A lone tryptophan sits on a strand of this target, the NusA N-terminal domain-containing protein from the Terrabacteria group. Nearby strands and helices mix greasy patches with charges of both signs, and an antibody Fv is modelled across them. All structures and binding outcomes here are computed rather than measured, so they may be mistaken.

Target: MDIDLSILRMLGREKEIKFEVLVEAIEQALLNAYLKTPGAYDQARAVVDRKTGHVVVWATEFDNDDNAIGEFEDT

Starting Fv: VH: EVQLVESGGGLVQPGGSLRLSCAASGFTFSDYYMHWVRQAPGKGLEWVASISDDGSYTYYADSVKGRFTISADTSKNTAYLQMNSLRAEDTAVYYCARFDPGGYGYSSGQDYYWGQGTLVTVSS VL: DIQMTQSPSSLSASVGDRVTITCRASQSTSKPVAWYQQKPGKAPKLLIYSTYFLQSGVPSRFSGSRSGTDFTLTISSLQPEDFATYYCQQESVAYWTFGQGTKVEIK

Computed backbone of the complex, before any changes:
Amino acid sequence: MDIDLSILRMLGREKEIKFEVLVEAIEQALLNAYLKTPGAYDQARAVVDRKTGHVVVWATEFDNDDNAIGEFEDT
Amino acid sequence: EVQLVESGGGLVQPGGSLRLSCAASGFTFSDYYMHWVRQAPGKGLEWVASISDDGSYTYYADSVKGRFTISADTSKNTAYLQMNSLRAEDTAVYYCARFDPGGYGYSSGQDYYWGQGTLVTVSS
Amino acid sequence: DIQMTQSPSSLSASVGDRVTITCRASQSTSKPVAWYQQKPGKAPKLLIYSTYFLQSGVPSRFSGSRSGTDFTLTISSLQPEDFATYYCQQESVAYWTFGQGTKVEIK
Repeated sequence: MDIDLSILRMLGREKEIKFEVLVEAIEQALLNAYLKTPGAYDQARAVVDRKTGHVVVWATEFDNDDNAIGEFEDT
Repeated sequence: EVQLVESGGGLVQPGGSLRLSCAASGFTFSDYYMHWVRQAPGKGLEWVASISDDGSYTYYADSVKGRFTISADTSKNTAYLQMNSLRAEDTAVYYCARFDPGGYGYSSGQDYYWGQGTLVTVSS
Repeated sequence: DIQMTQSPSSLSASVGDRVTITCRASQSTSKPVAWYQQKPGKAPKLLIYSTYFLQSGVPSRFSGSRSGTDFTLTISSLQPEDFATYYCQQESVAYWTFGQGTKVEIK
């Protein structure tokens, strides 16, 4: 899923809202939606690429001792 | 090797102006947001300003809005902080910092670099 | 605006103690947190990025965790070189928010 950044830039100009404020709001909304899906990982973050508008959800992997060992993309 | 070198600090009277420079090397300057963070003597870290990788967007803390201007010159790999109407409370070490906004989802400690700081003293 | 409230402001501990420093976000946030160590006269040194991950060259006694709006830096066995001031930072591309710092002193 790609966000149309040119629409966001135009909306930010019309509403006098800084671009990063709009993108961060979208990232939060996307994360909230992701966490409601079956199989969602509890420790995750949603990222919108500021150059392409591509959306990624990064989930944190933990070992058996609850140590974080990496992040991976979850579709 | 990534390096960030701040310069332009010094002693200035209240109401005066200074321009700080952050000379960058060892990376593609136009790929990164640049930031200024300050630390008053004996106090904590305070974010001051940020500029987007292409220079299109600037962001300021409320404490400096209207007085400070962040800018960048990609041909010189340098970020600037123009500080006007300086006050005693602006006295601090000013650091520049870098991280990759496009690589935000690929967070890595290698994306976080700080300069060594430049001291600004605002005193009568 | 999200505020990061760091606690405690200072602490004294003995070598070998487990030390815990907490940053609380003022509201729910999807943003990860970085942790920094700072010694007098030096720039901040990154310890933990993306809430959990140890920066290269940082000893494994440092770890990061999260529970809801509470982000935690833990030093499992305090060493003499760990006396410093520690800061959390909400990781964002702009509008960086720092905790006010925690000074760790060795008894």

Numbering runs sequentially along each chain. At the start, VH Y106 rests on that tryptophan, target W58, while VH Y33 and Y59 hydrogen-bond to target E20. VL reaches the helix carrying target E24 and the stretch around target A68. Each round tests swaps on the working design, the best so far.

## Round 1: VH 53 and 58

With VH D53Q and T58E, predicted binding is about unchanged. VH D53 gives up a salt bridge with target K51, and position 58 loses its backbone hydrogen bond to target K18. VL A94 gains contact with target E20, perhaps compensating. The starting design stays.

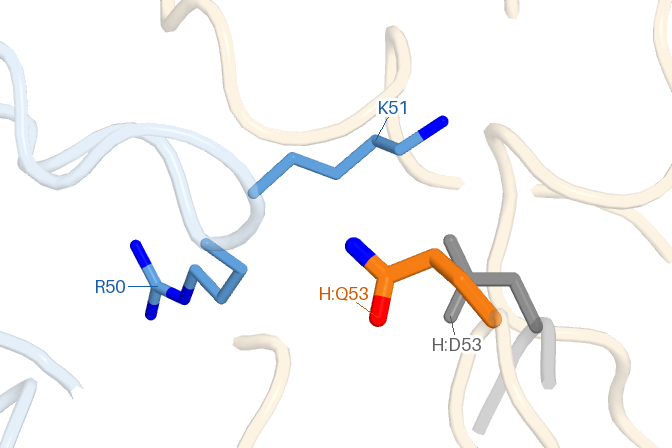
VH D53Q near target R50 and K51, with the old side chain gray, the new one orange and target residues blue. Dashes in these pictures mark polar contacts in a single prediction; only those that persist from model to model count as bonds in the text.

## Round 2: Larger side chains

VH S107E with VL S30L, Y52W and S92Y is predicted to bind more weakly. VL W52 keeps the hydrogen bond to target Q43 but trades target A68 for A44. VL Y92 leans against target E24 where serine hydrogen-bonded to it. VL L30 preserves the old contacts, and VH E107 finds no lasting partner. No single culprit stands out.

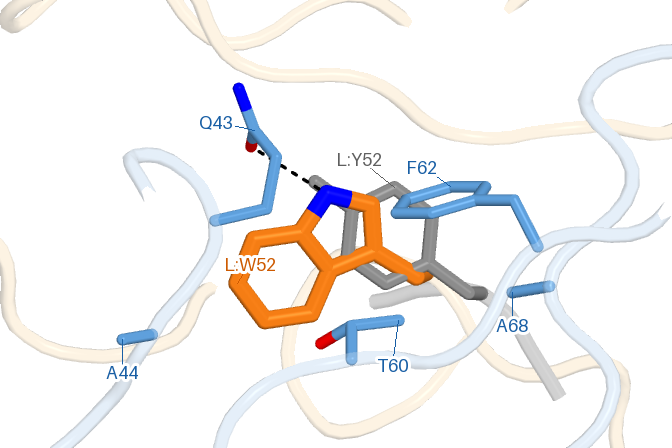
VL Y52W with target Q43, A44, T60, F62 and A68.

## Round 3: Two VL tyrosines

The calculation strongly disfavors VL Y52K with Y95H. The original rings cover target T60, F62 and A68 from position 52, and target V21 from position 95. Lysine and histidine may suit these largely nonpolar surfaces poorly, but the variant cannot be placed reliably.

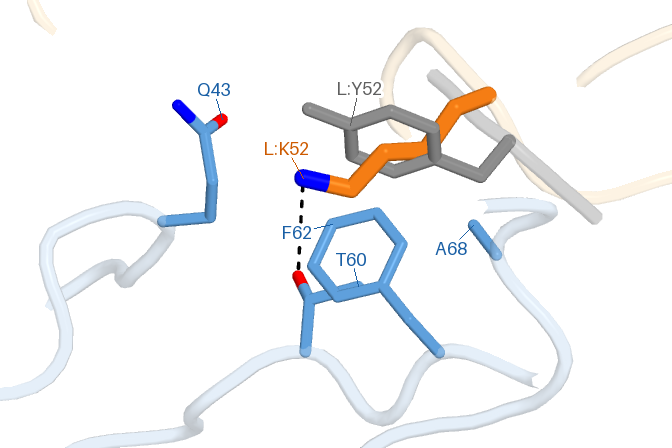
VL Y52K with target Q43, T60, F62 and A68.

## Round 4: VH 106 and VL 95

VH Y106R plus VL Y95P is far inferior by the score. The swaps remove the rings lying against target W58 and V21, and proline also restricts the loop backbone. The binding pose becomes uncertain, so the new contacts are unknown.

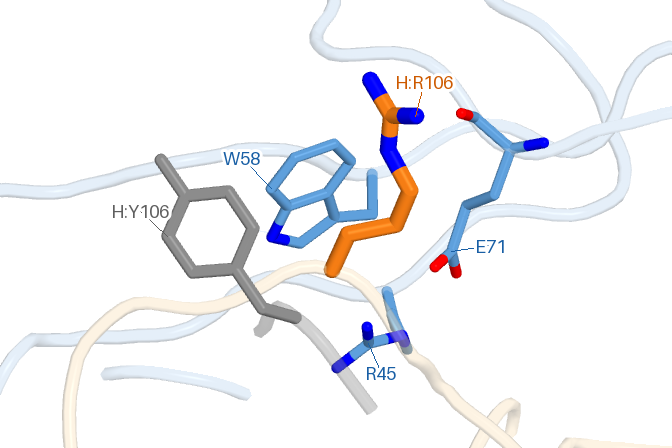
VH Y106R with target R45, W58 and E71.

## Round 5: VH 106 and VL 92

VH Y106G and VL S92T together are predicted to bind more tightly. Glycine only grazes target W58, but nearby VH Y104 gains contact with target D49, and VH S107 hydrogen-bonds to target R45. Removing the ring may let the loop settle differently. VL T92 trades a hydrogen bond to target E24 for packing. Either swap could be responsible, and both enter the working design.

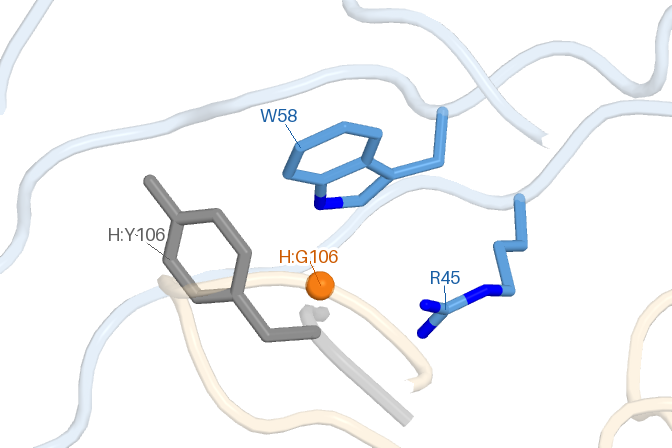
VH Y106G beside target R45 and W58.

## Round 6: Two asparagines

Predicted binding is worse with VH D31N and VL Y95N. VH D31 has been forming a salt bridge with target K51, and VL Y95 covers target V21. Neither asparagine holds a lasting contact, so lost charge pairing and lost hydrophobic cover are both plausible costs.

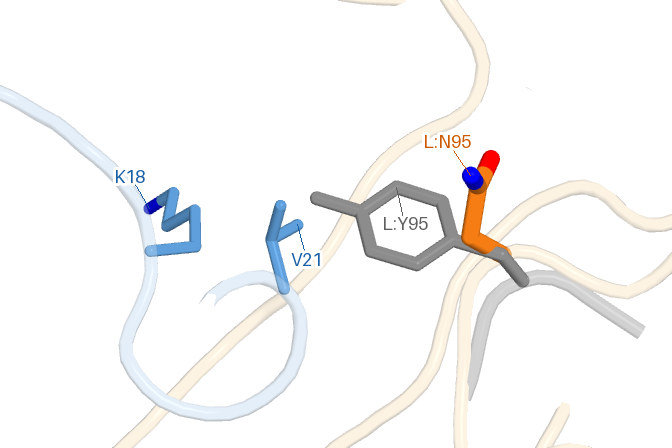
VL Y95N near target K18 and V21.

## Round 7: Three tyrosines and a proline

VH Y57R and Y104I with VL P32S and Y95H are predicted to bind much more weakly. The old residues touch widely separated spots: VH Y57 at target R9 and F19, VH Y104 at target D49, H54 and V56, VL P32 at target R45, and VL Y95 at target V21. No trustworthy pose emerges to apportion the loss.

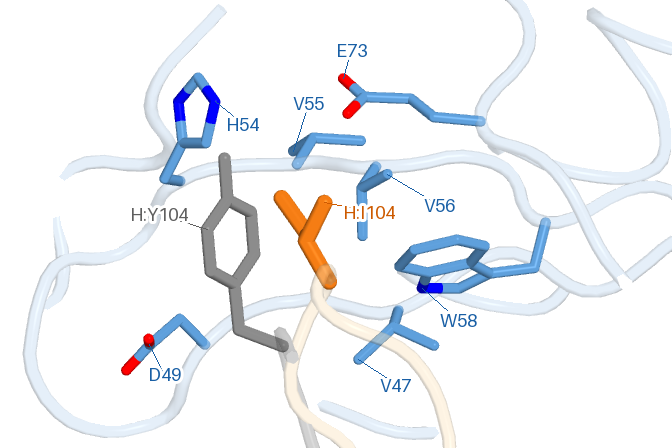
VH Y104I laid onto the earlier pose, with target V47, D49, H54, V55, V56, W58 and E73.

## Round 8: VH 57 and 102

VH Y57R paired with G102Y is heavily disfavored by the calculation, again with an uncertain pose. Arginine would put positive charge beside target R9 and take a ring away from target F19. VH G102 only brushes target R45 and V47, and a tyrosine there may crowd the loop.

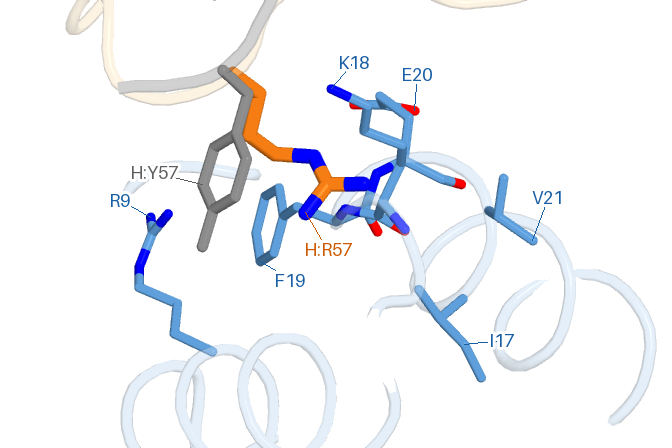
VH Y57R laid onto the earlier pose, with target R9 and I17 through V21.

## Round 9: Rings to amides

By the score, VH Y104N with VL F53Q is inferior. VH Y104 spans target D49, H54 and V56, whereas asparagine just skims D49. VL F53 lies along target A68 through E71, whereas glutamine keeps only G70. Shrinking both patches probably explains the decline.

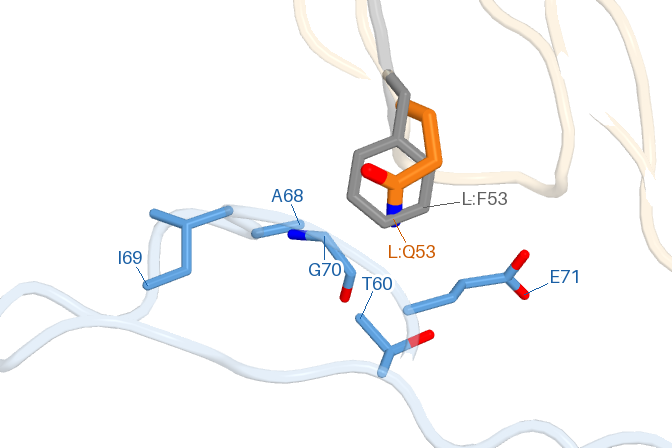
VL F53Q with target T60 and A68 through E71.

## Round 10: Three VH positions and VL 53

VH S52D, G103Y and Y104T with VL F53R are predicted to bind better. VH D52 forms a salt bridge with target R9, where serine had no steady partner. VH T104 nestles against target V47, D49 and V56 and makes a backbone hydrogen bond to target W58; a small branched side chain seems to suit this strand surface. VH P101 also gains a backbone-to-backbone hydrogen bond with target R50.

VH Y103 and VL R53 make only glancing contact, and hydrogen bonds to target Q28, Q43 and R45 disappear. VL Y52 now occupies the A68 to E71 stretch vacated by VL F53. All four swaps carry forward, with the credit unresolved.

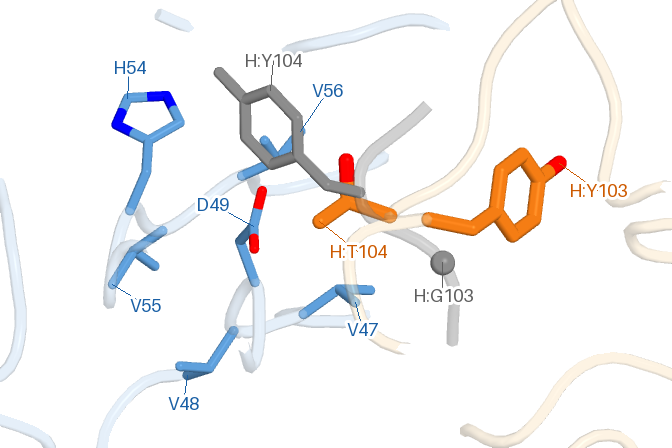
VH Y104T and G103Y with target V47, V48, D49, H54, V55 and V56.

## Round 11: Two swaps per chain

The calculation strongly disfavors VH T58S and G106R with VL S50L and Y52W. VH S58 and VL L50 preserve the old contacts, VL W52 loses target E71, and VH R106 finds no partner. The unedited VH T104 loses both target V47 and its bond to target W58, suggesting a disturbed CDR-H3 loop.

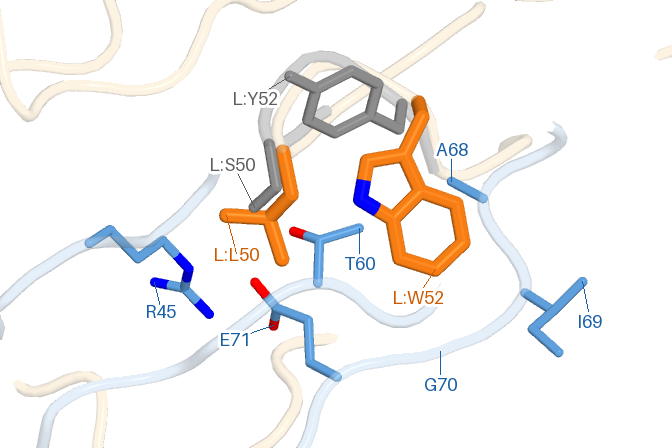
VL Y52W and S50L with target R45, T60 and A68 through E71, the old binder laid onto the new pose.

## Round 12: CDR-H2 and CDR-H3

VH Y57V, Y59D, G102L and G106Y are predicted to bind far worse. VH V57 keeps target F19 but loses K18 and the bond to R9's backbone. VH D59 gains a salt bridge with target K18 while surrendering its hold on target E20. VH L102 reaches target D49, Y106 engages nothing steadily, and P101 loses its bond with target R50. The new charge pair seems a poor return for these losses.

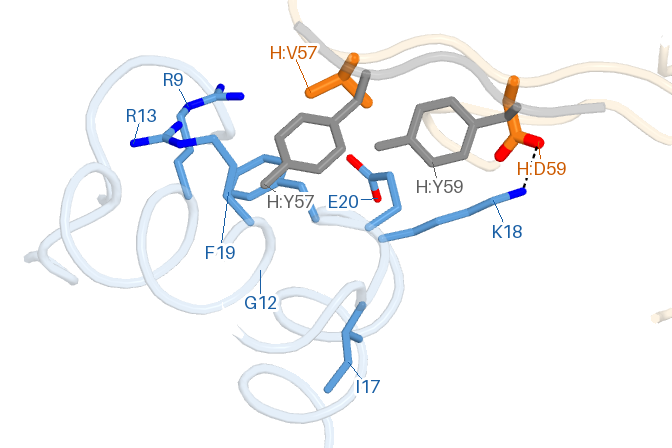
VH Y57V and Y59D with target R9, G12, R13 and I17 through E20.

## Round 13: VH 110 and VL 30

VH Q110Y with VL S30R is superior by the score. Serine sat against target R45; the longer arginine lies across target L31 and hydrogen-bonds to the backbone of target D42 and A44. VL K31 also gains a salt bridge with target E24. VH 110 has no steady target contact before or after, though an indirect effect is possible. The working design takes both swaps.

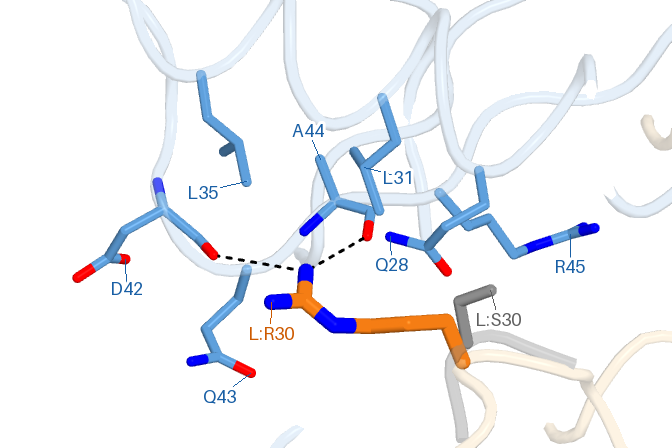
VL S30R with target Q28, L31, L35 and D42 through R45.

## Round 14: VH 33 and 106

Much weaker binding is predicted for VH Y33W with G106L. VH W33 still touches target E20, but the tyrosine's hydrogen bond to it is gone. VH L106 makes fuller contact with target W58 than glycine does, which fails to rescue the pair. The missing hydroxyl and a less flexible loop are both candidate causes.

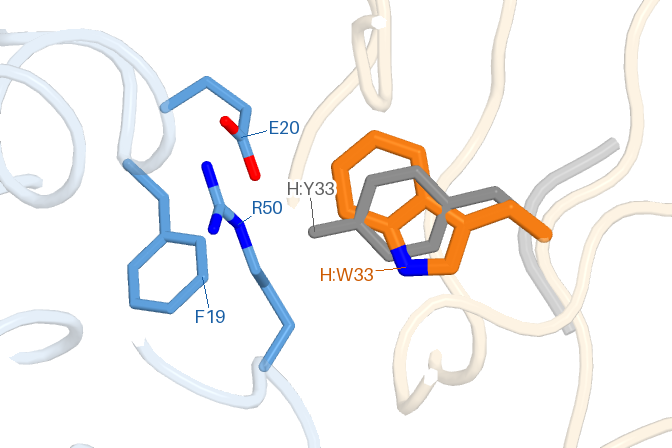
VH Y33W with target F19, E20 and R50.

## Round 15: VL 30 and 93

VL R30Q plus V93E is far inferior by the score. Glutamine loses the bonds to the backbone of target D42 and A44. VL 93 sits between opposite charges, so glutamate gains a salt bridge with target R50 but crowds acidic target E20. VH P101 and T104 also lose their backbone bonds to target R50 and W58. Neutral valine seems the easier fit.

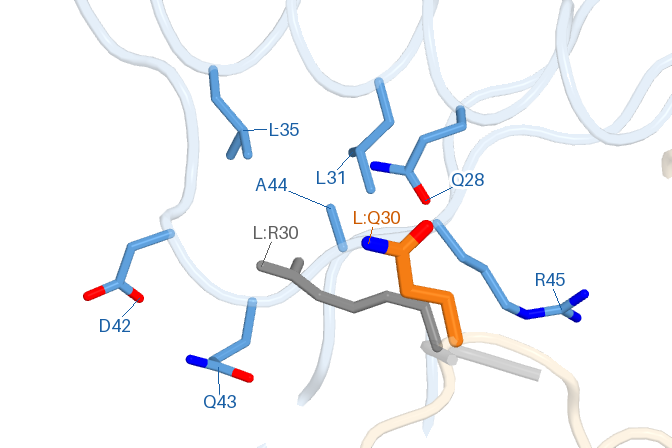
VL R30Q with target Q28, L31, L35 and D42 through R45.

## Round 16: VH 102 and 104

VH G102I with T104Y is predicted to bind much more weakly. Isoleucine reaches target K51, but neighbouring VH P101 lets go of that residue and loses its bond with target R50. The restored tyrosine keeps only target V47 from threonine's contacts. Extra bulk appears to pull the loop out of its close fit.

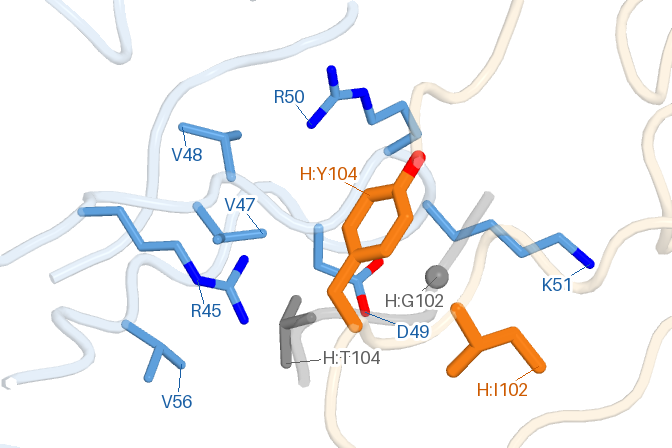
VH T104Y and G102I with target R45, V47 through K51, and V56.

## Round 17: VH 100 and VL 93

VH D100Y and VL V93W are strongly disfavored by the calculation. VH Y100 hydrogen-bonds to target D49 and touches K51, but forfeits aspartate's salt bridge with that lysine. VL W93 meets the same target residues as valine, E20 and R50. VH P101 loses its grip on target R50 and K51, and new salt bridges from VH D31 and D53 apparently cannot compensate.

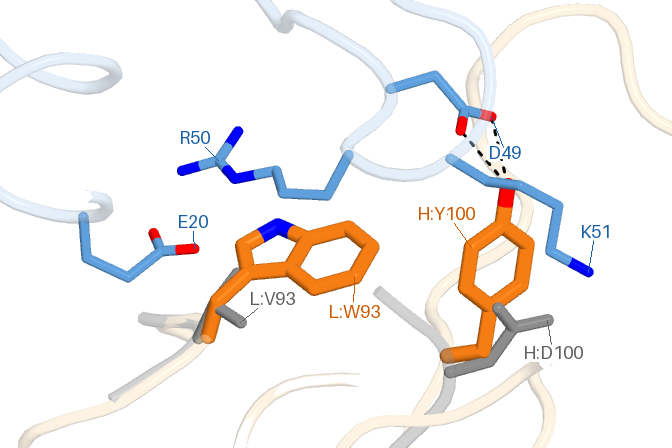
VL V93W and VH D100Y with target E20, D49, R50 and K51.

## Round 18: VH 31 and VL 30

With VH D31N and VL R30S, predicted binding holds about level. VH N31 keeps the backbone hydrogen bond to target K51, which needs no charge. VL S30 loses arginine's hydrogen bonds, and VL K31 loses its salt bridge with target E24. The contacts do not explain the tie, which cautions against crediting arginine alone for round 13. The working design stays.

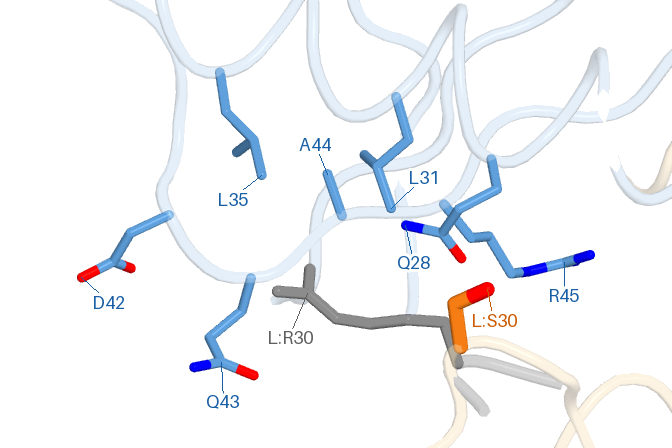
VL R30S with target Q28, L31, L35 and D42 through R45.

## What this target wants

The best design comes from round 13 and is predicted to bind far better than the start, with a confidently modelled interface. It carries VH S52D, G103Y, Y104T, Y106G and Q110Y, plus VL S30R, F53R and S92T.

Best design: VH: EVQLVESGGGLVQPGGSLRLSCAASGFTFSDYYMHWVRQAPGKGLEWVASIDDDGSYTYYADSVKGRFTISADTSKNTAYLQMNSLRAEDTAVYYCARFDPGYTGGSSGYDYYWGQGTLVTVSS VL: DIQMTQSPSSLSASVGDRVTITCRASQSTRKPVAWYQQKPGKAPKLLIYSTYRLQSGVPSRFSGSRSGTDFTLTISSLQPEDFATYYCQQETVAYWTFGQGTKVEIK

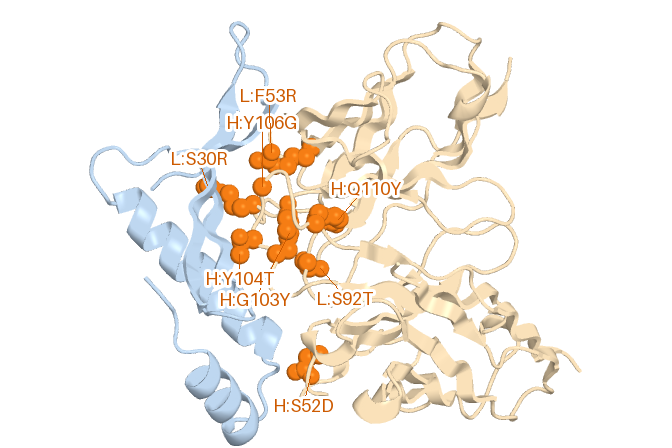
The whole final complex, with the target pale blue, the binder pale orange and side chains that differ from the start as orange spheres.

Because every round combines swaps, preferences at single positions are inferences. The predictions favor tyrosines at VH 33, 57 and 59, where rings and hydroxyls engage target R9 and K18 through E20. They favor aspartates at VH 52 and 100, facing target R9 and K51, and a compact CDR-H3 whose P101 and T104 make backbone bonds with target R50 and W58.

On VL, they favor tyrosine at 52 along target A68 to E71, lysine at 31 facing target E24 and E27, and a small neutral residue at 93 between target E20 and R50. Arginine at VL 30 fits well but appears dispensable.

The changes to avoid are added bulk at VH G102 or G106, replacement of VL Y95, and new charges that cost a ring or sit beside a like charge. Above all, the predictions favor keeping CDR-H3 close against the target's backbone, since every variant modelled with VH P101 or T104 losing its backbone bond is strongly disfavored.